Target, a PTS sugar transporter subunit IIA from unclassified Amycolatopsis: MVCTSHISHLAKRCEIPYGNIAETSFPAYRFPIPQRAPKNAEERTKMMSTRQSALTVHAVHLDVKVASRWEAVAHLGAELERTGAAHTGYADSLVARERRFSTYLGHGIAVPHALHTHDYLLTGEGIVFARFEAPIPWDDEEVSIAVAVAAPASAQVEILCRLTATFLNPGHLDTLATSADPAAIARILQHT
Starting binder, a 63-residue minibinder: MRRRERRERRKEDIAVILRLIKLIIQDYQYENRRSDGGGDSEIEEAFRRFQRAYRRLMKALMQ

The predicted pose of the binder on its target:
């Protein structure tokens, strides 16, 4: 439900703290800002170590029963909200992104996530895993596993890449697809 | 592992990687198109070429 009176309420309470919805006069595109190459082995090692920090797994749900792709994405988004990764409204962002372009990667796995225009809703970072009781139609594909991601622009691509590398590992993929132990699944995902 | 299974596994892995790249590019393209009124026509044209090549390659891989 969208209510225009709430916009007036928000403006009264505070200035919009993150201006991605109000900014149309920004200077020309600034991406990417070149990062300086590491100058030595120590700096290179530190950068690699930071990349390998554990992912926060907010929830692992098995045997999830949903009626559709959109219900599946909304469910995962609601779990990100419930577990403290994002404020209310983030689930709608995931659904909106999925409607624009599919997040299907292969092996029956989709990776729902938001666009950066909704980063102001983030209160944390991490993932929610769901394995469905039955495959869900997803355009011309079927999805049995969805991994929803809550992450800011600075981390989202890295998390998606790390998850994908895990999905390409046959042993890990088998455990994600077949294990009845949520802790085993969480352990794999945390150390992705 | 049989040679045929290894080849099919490689095709599946390539398809996964291509889908990840497409997903990232689509998000970037959408978000940056809105932030730049003039746009970078060279990058935009490169994205169109990528999407065409992506569709052809995925079709060949999934046959």
């Amino acid at each position: 439900m969208v209510c225009t009176s709430h916009i007036s309420h928000l403006a009264k309470r505070c200035e919009i703290p993150y201006g991605n919805i109000a900014e149309t006069s920004f200077p020309a595109y600034r991406f990417p800002i070149p990062q300086r190459a590491p100058k030595n082995a120590e700096e290179r090692t530190k950068m690699m170590s930071t990349r390998q920090s554990a992912l926060t797994v907010h929830a692992v749900h098995l045997d999830v029963k949903v009626a559709s792709r959109w219900e599946a994405v909304a469910h995962l988004g609601a779990e990100l909200e419930r577990t403290g990764a994002a404020h209310t409204g983030y689930a709608d962002s995931l659904v909106a992104r999925e409607r624009r372009f599919s997040t299907y990667l292969g092996h029956g796995i989709a990776v729902p996530h938001a666009l950066h225009t909704h980063d102001y809703l983030l209160t944390g970072e991490g993932i929610v895993f769901a394995r469905f009781e039955a495959p869900i139609p997803w355009d011309d594909e079927e999805v049995s596993i969805a991994v929803a991601v809550a992450a800011p622009a600075s981390a989202q691509v890295e998390i998606l890449c790390r998850l994908t590398a895990t999905f390409l590992n046959p042993g890990h993929l088998d455990t994600l697809a077949t294990s009845a132990d949520p802790a085993a699944i969480a352990r794999i995902l945390q150390h992705t | 592992m049989r040679r045929r299974e290894r080849r099919e596994r490689r095709k599946e892995d390539i398809a996964v990687i291509l889908r990840l790249i497409k997903l990232i590019i689509q998000d970037y393209q959408y978000e940056n198109r809105r932030s730049d009124g003039g746009g970078d026509s060279e990058i935009e044209e490169a994205f169109r070429r990528f999407q065409r090549a992506y569709r052809r390659l995925m079709k060949a891989l999934m046959q």

IIA proteins pass phosphoryl groups along a bacterial sugar-uptake pathway. The structures described here are computed models, and every change in binding is a prediction, not a measurement.

The target site combines a greasy helical patch (V157, L160, C161, T164, L168), a loop running from F101 to H107, a second loop around H113, L115 and H116, and two positive residues, R97 and R100. In the starting model the binder meets it with the first of its two helices. Binder residues V16, I17, L20 and I24 lie on the greasy patch, with L20 and V16 also reaching L105. L23 sits against T103 and H113, while R19 packs on Y104 and L105 and hydrogen-bonds to the backbone of L105. Further along, D27 pairs with R97, Y30 lies against R100 and L115, and E31 hydrogen-bonds to the backbone of H116. This design is the first template.

The first step combines L18N and R34Q on helix 1 with R49L on helix 2. None of the three original residues has a steady contact with the target. The set is predicted to be tolerated, with no real change, and the template stays. The pose shifts, and L49 now packs on V157, a sensible partner for a greasy side chain. N18 only grazes G19 of the target, and Q34 still touches nothing steadily.

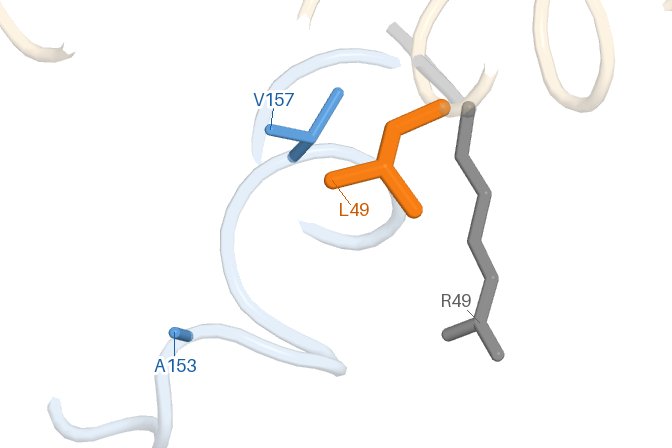
Close-up of R49L, with the old side chain in gray, the new one in orange and target residues A153 and V157 in blue; the old binder is laid onto the new pose. Throughout, dashed lines are the polar contacts of just the one model drawn; the description keeps to bonds found in a majority of the models.

Next come L23I, E31Q and R34Q. L23 packs on T103 and H113, E31 on L115 and H116 with its backbone hydrogen bond, and R34 on nothing steady. Together the substitutions are predicted to be harmless but no better, so the template is unchanged. I23 keeps T103 and exchanges H113 for L105, as one greasy, branched side chain replacing another might. Q31 still packs on H116 but loses the hydrogen bond and the contact with L115.

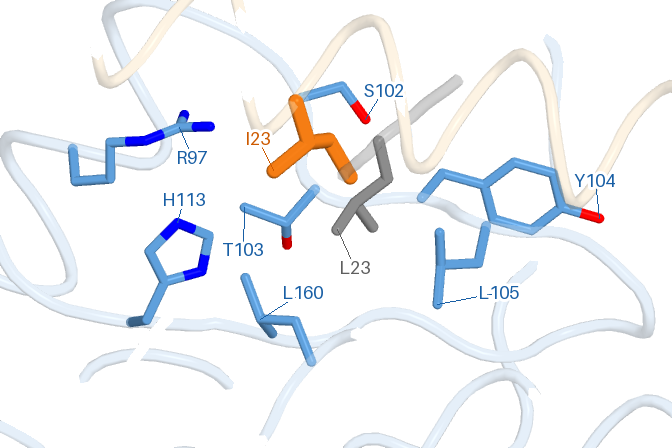
Close-up of L23I, with target residues R97, S102, T103, Y104, L105, H113 and L160.

The third step carries D13Q, I24M and S41R. D13 packs on L168 and I24 on V157, while S41, on helix 2, has no steady contact. Predicted affinity holds about level, and the template is kept. Q13 and M24 retain their partners, and R41 finds none. That Q13 still packs on L168 suggests this contact does not depend on the negative charge of aspartate.

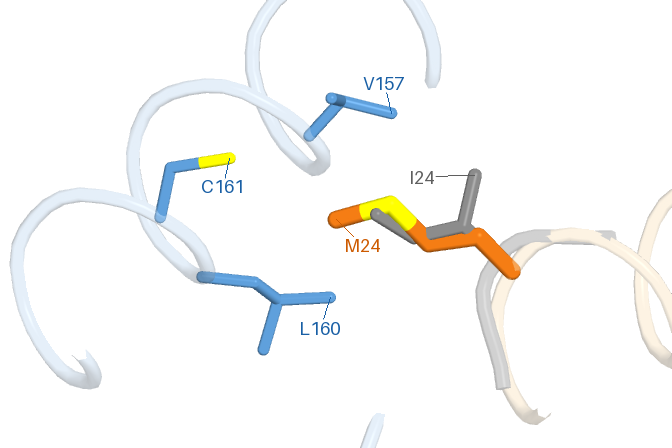
Close-up of I24M, with target residues V157, L160 and C161.

In the fourth step, E12D, V16A and L23G shorten or remove side chains that face the target: E12 packs on H107, V16 on L105 and L168, and L23 on T103 and H113. The combination is predicted to be severely damaging, and the template stays. The model gives no reliable pose, so new contacts cannot be read. The loss of greasy bulk at positions 16 and 23 is a plausible cause, though the three substitutions are not separated.

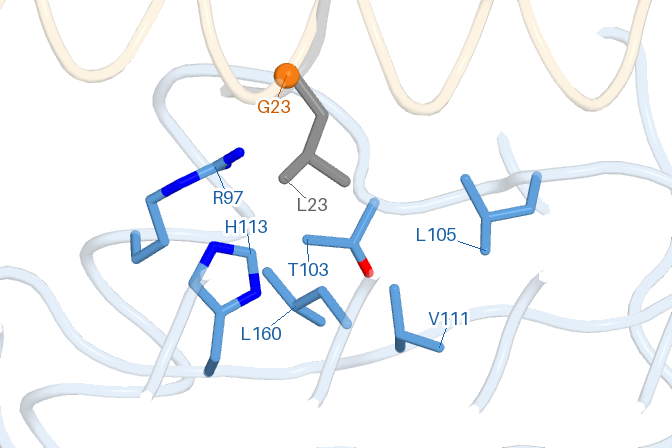
Close-up of L23G, laid onto the earlier design's pose, with target residues R97, T103, L105, V111, H113 and L160.

Two tryptophans follow, R19W and Q26W. R19 packs on Y104 and L105 and hydrogen-bonds to the backbone of L105; Q26 packs on F101. The pair comes out behind in the prediction, and the template is retained. W19 still packs on both its partners, and W26 spreads over R97, R100 and F101, yet the hydrogen bond to L105 is gone, which probably accounts for part of the cost. The pose also shifts, and D27 loses its packing on R97 and L115.

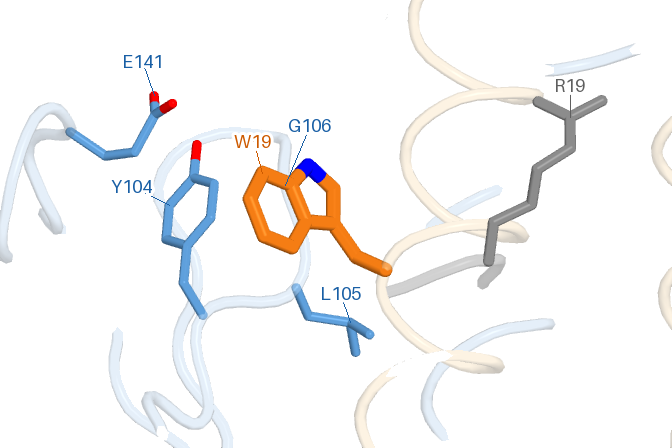
Close-up of R19W, the old binder laid onto the new pose, with target residues Y104, L105, G106 and E141.

The sixth step makes three polar exchanges: E12R, R19Y and D27T. E12 packs on H107, R19 holds the L105 backbone, and D27 forms a salt bridge with R97 and a hydrogen bond to H113. Predicted affinity decreases sharply, and the template does not move. Again there is no dependable pose to inspect. One likely factor is that threonine has no charge with which to answer R97, but the other two substitutions may matter as much.

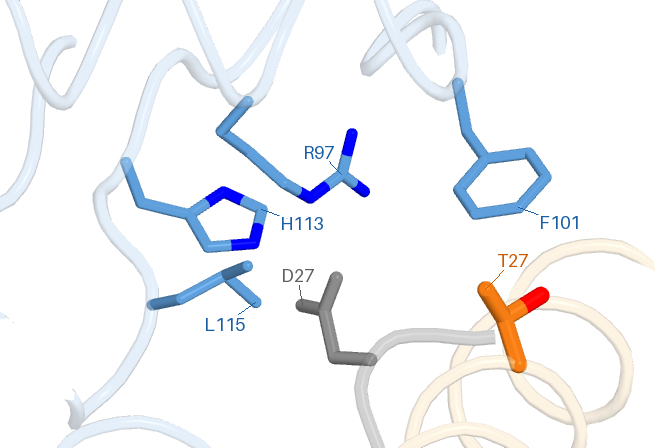
Close-up of D27T, laid onto the earlier design's pose, with target residues R97, F101, H113 and L115.

I24M returns in the next step, now beside Q26S. I24 packs on V157 and Q26 on F101. The pair is predicted to be tolerated, without a gain, so the template remains the starting design. M24 keeps V157 and adds L160 and C161, while S26 still packs on F101. Methionine is greasy too, which may be why it suits this patch.

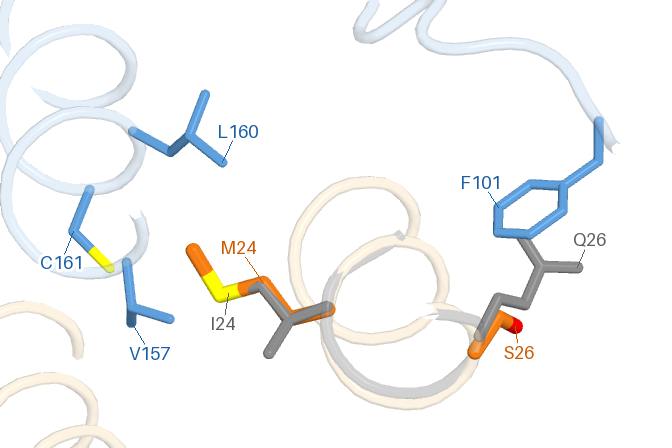
Close-up of I24M and Q26S, with target residues F101, V157, L160 and C161.

The eighth step brings L23I together with Q29A and Y30E. L23 packs on T103 and H113, Q29 has no steady contact, and Y30 packs on R100 and L115. This trio is predicted to be advantageous, and all three substitutions are carried forward in a new template. E30 forms a salt bridge with R100 and still packs on L115; I23 meets T103 and L105; A29 remains without contact. The new pairing of opposite charges at R100 is a likely contributor, though no variant isolates it.

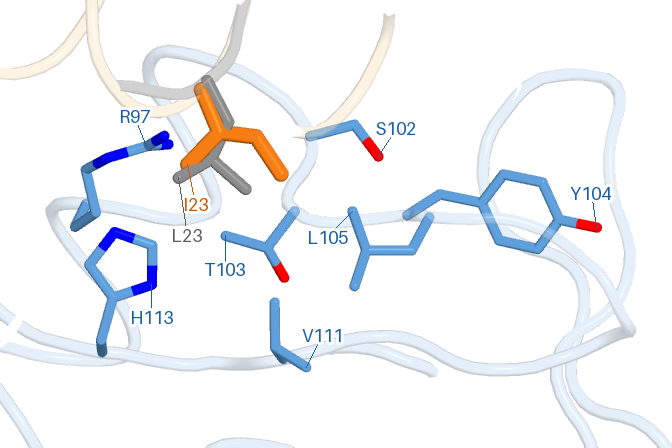
Close-up of L23I, with target residues R97, S102, T103, Y104, L105, V111 and H113.

On this template, I23H, Q26K and D27E are tried. I23 packs on T103 and L105, Q26 on F101, and D27 pairs with R97, hydrogen-bonds to H113 and packs on L115. The result is predicted to be strongly harmful, and the template stands. H23 gains a hydrogen bond to the backbone of S102, and E27 keeps both polar contacts but not L115. Both E30 and E31 also lose L115. K26 still packs on F101, but it adds positive charge to a region that already holds R97 and R100, a possible reason for the loss.

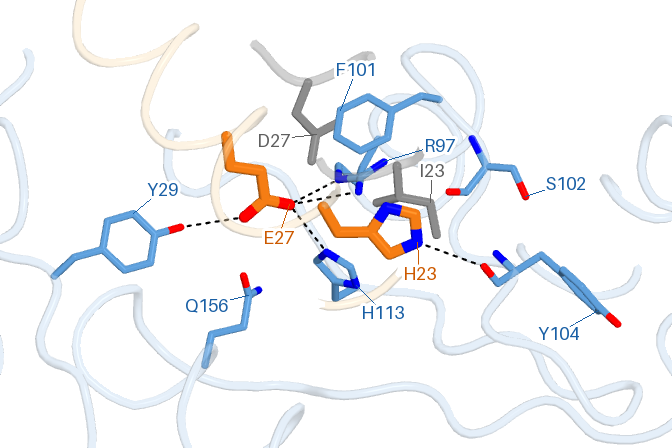
Close-up of I23H and D27E, with target residues Y29, R97, F101, S102, Y104, H113 and Q156.

The tenth step pairs I17G with K22T. I17 packs on L168, while K22 merely grazes S102. The pair is predicted to be damaging, and the template is kept. G17 has no side chain to cover L168, which probably hurts; T22 gains a contact with F101. D27 and E31 also lose contacts in the L115 loop.

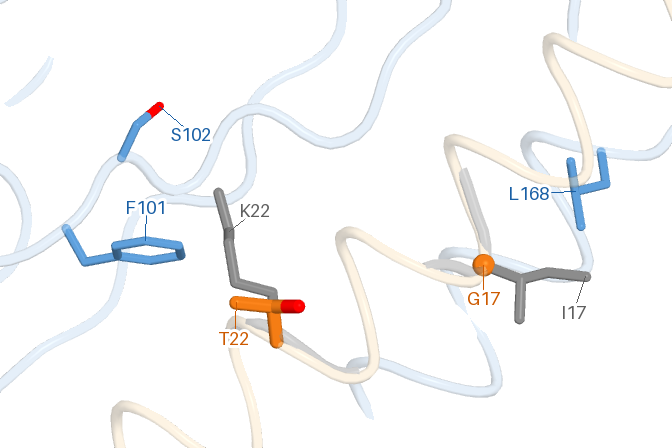
Close-up of K22T and I17G, with target residues F101, S102 and L168.

E30S and R34M come next. E30 holds its salt bridge with R100 and packs on L115, which R34 also touches in this template. The two fall behind in the prediction, so neither is adopted. S30 keeps a hydrogen bond to R100, but it is uncharged and cannot replace the salt bridge, a likely part of the loss. M34 makes no steady contact, and D27 and E31 both lose L115.

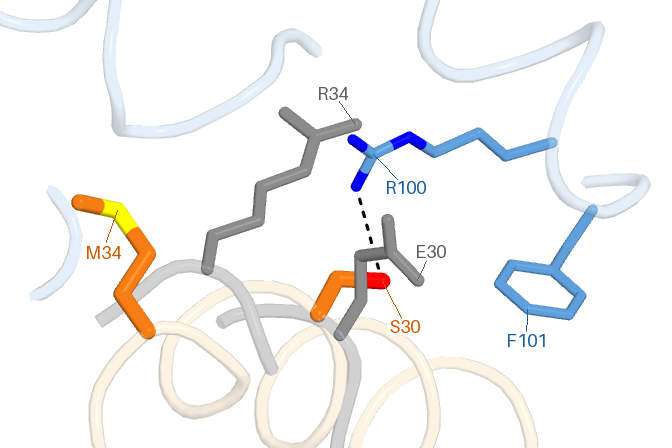
Close-up of E30S and R34M, the old binder laid onto the new pose, with target residues R100 and F101.

In the twelfth step R34V joins R49L. R34 packs on L115, and R49 has no steady contact. The pair comes out ahead in the prediction, and both substitutions enter the template. The contacts do not explain why: V34 only grazes T117, and L49 touches nothing on the target.

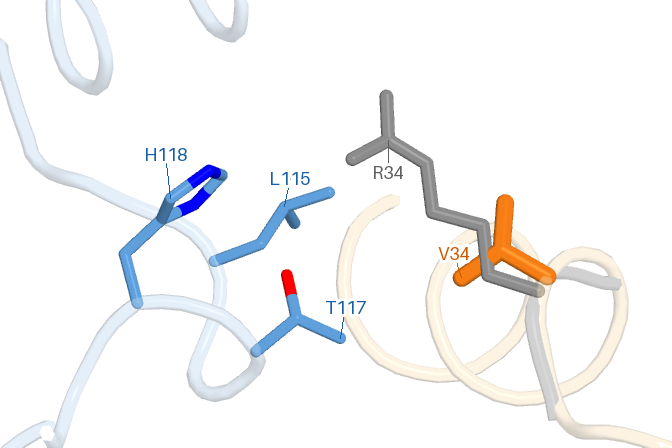
Close-up of R34V, with target residues L115, T117 and H118.

Then I21Y, I25M and E31Q are combined. I21 and I25 have no steady contact, while E31 packs on L115 and H116 and hydrogen-bonds to the H116 backbone. Predicted affinity decreases, and the template is unchanged. Q31 keeps the hydrogen bond but loses its packing, M25 reaches L10 of the target, and Y21 grazes Y29. Since E31Q was tolerated in other company, the cause is unclear.

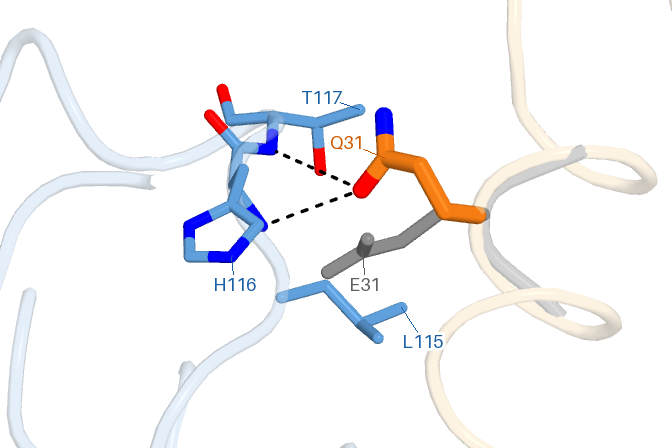
Close-up of E31Q, the old binder laid onto the new pose, with target residues L115, H116 and T117.

I21Y returns with Q26S and, on helix 2, A53H. Q26 packs on F101; I21 and A53 have no steady contact. The set is predicted to be harmful, and the template stays. Y21 packs on L10, S26 adds a hydrogen bond to R97, and H53 packs on E158 and C161. Meanwhile D27, E30 and E31 all lose L115, so the new contacts may not make up for a weakened grip on that loop.

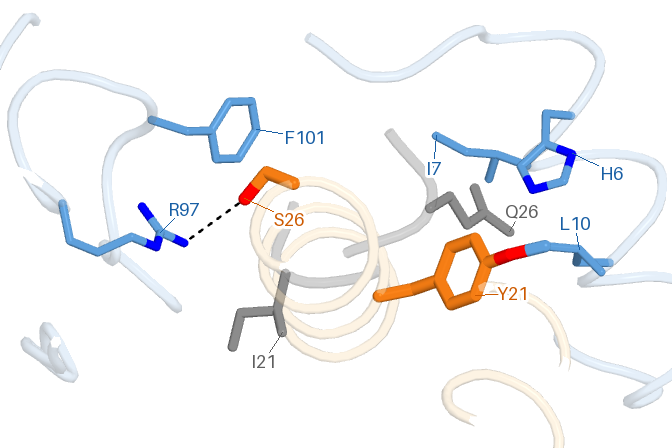
Close-up of Q26S and I21Y, the old binder laid onto the new pose, with target residues H6, I7, L10, R97 and F101.

The fifteenth step tests K11R, L18N and Q51L, at three positions without steady contacts. It is predicted to be severely damaging, and the template is retained. R11 still touches nothing steadily, N18 packs on P17, and L51 on F31 and P32, while L49 and A53 now reach V157 and C161. The contacts, mostly gains, do not explain so large a loss.

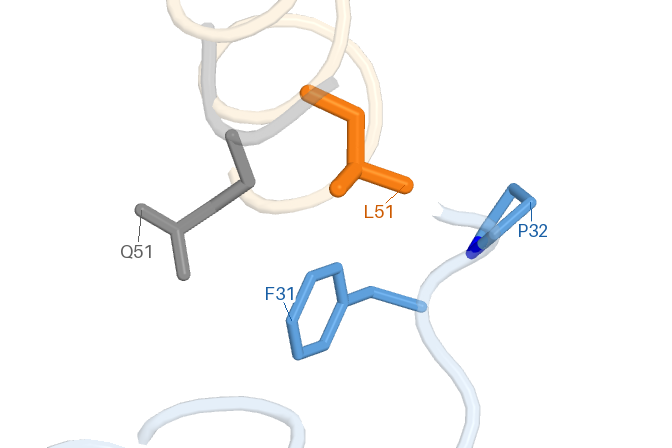
Close-up of Q51L, the old binder laid onto the new pose, with target residues F31 and P32.

The best design overall is therefore the template from the twelfth step, which carries L23I, Q29A, Y30E, R34V and R49L and is predicted to bind better than the starting binder.

Best design: MRRRERRERRKEDIAVILRLIKIIIQDYAEENRVSDGGGDSEIEEAFRLFQRAYRRLMKALMQ

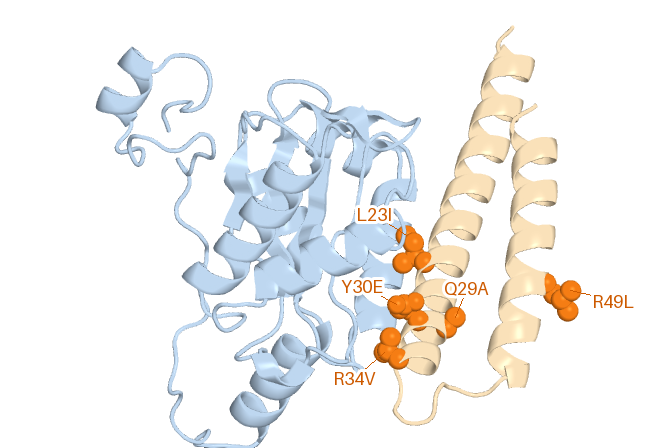
The whole final complex, with the target in pale blue, the binder in pale orange and the side chains that differ from the start as orange spheres.

What the predictions favor is a first helix with a greasy face and a charged end. Positions 16, 17, 20 and 24 need greasy side chains over L168, L160, C161 and V157; methionine is tolerated at 24, whereas the sets containing V16A or I17G lose. Position 23 suits leucine or isoleucine beside T103, while glycine and histidine appear only in sets that fail badly. Arginine at 19 is worth keeping for the L105 backbone, as both aromatic replacements come in losing sets. An acid at 30 answers R100, and aspartate at 27 answers R97; even glutamate at 27 occurs in a failing set, though its partners may be to blame. Glutamate at 31 supports the H116 loop, with mixed evidence on glutamine. At 26, small or polar side chains can keep F101, but added positive charge near R97 and R100 looks risky, and R33 in the best design already lies close to R100. Finally, new contacts alone are a poor guide: several losing sets gain them while loosening the hold on L115.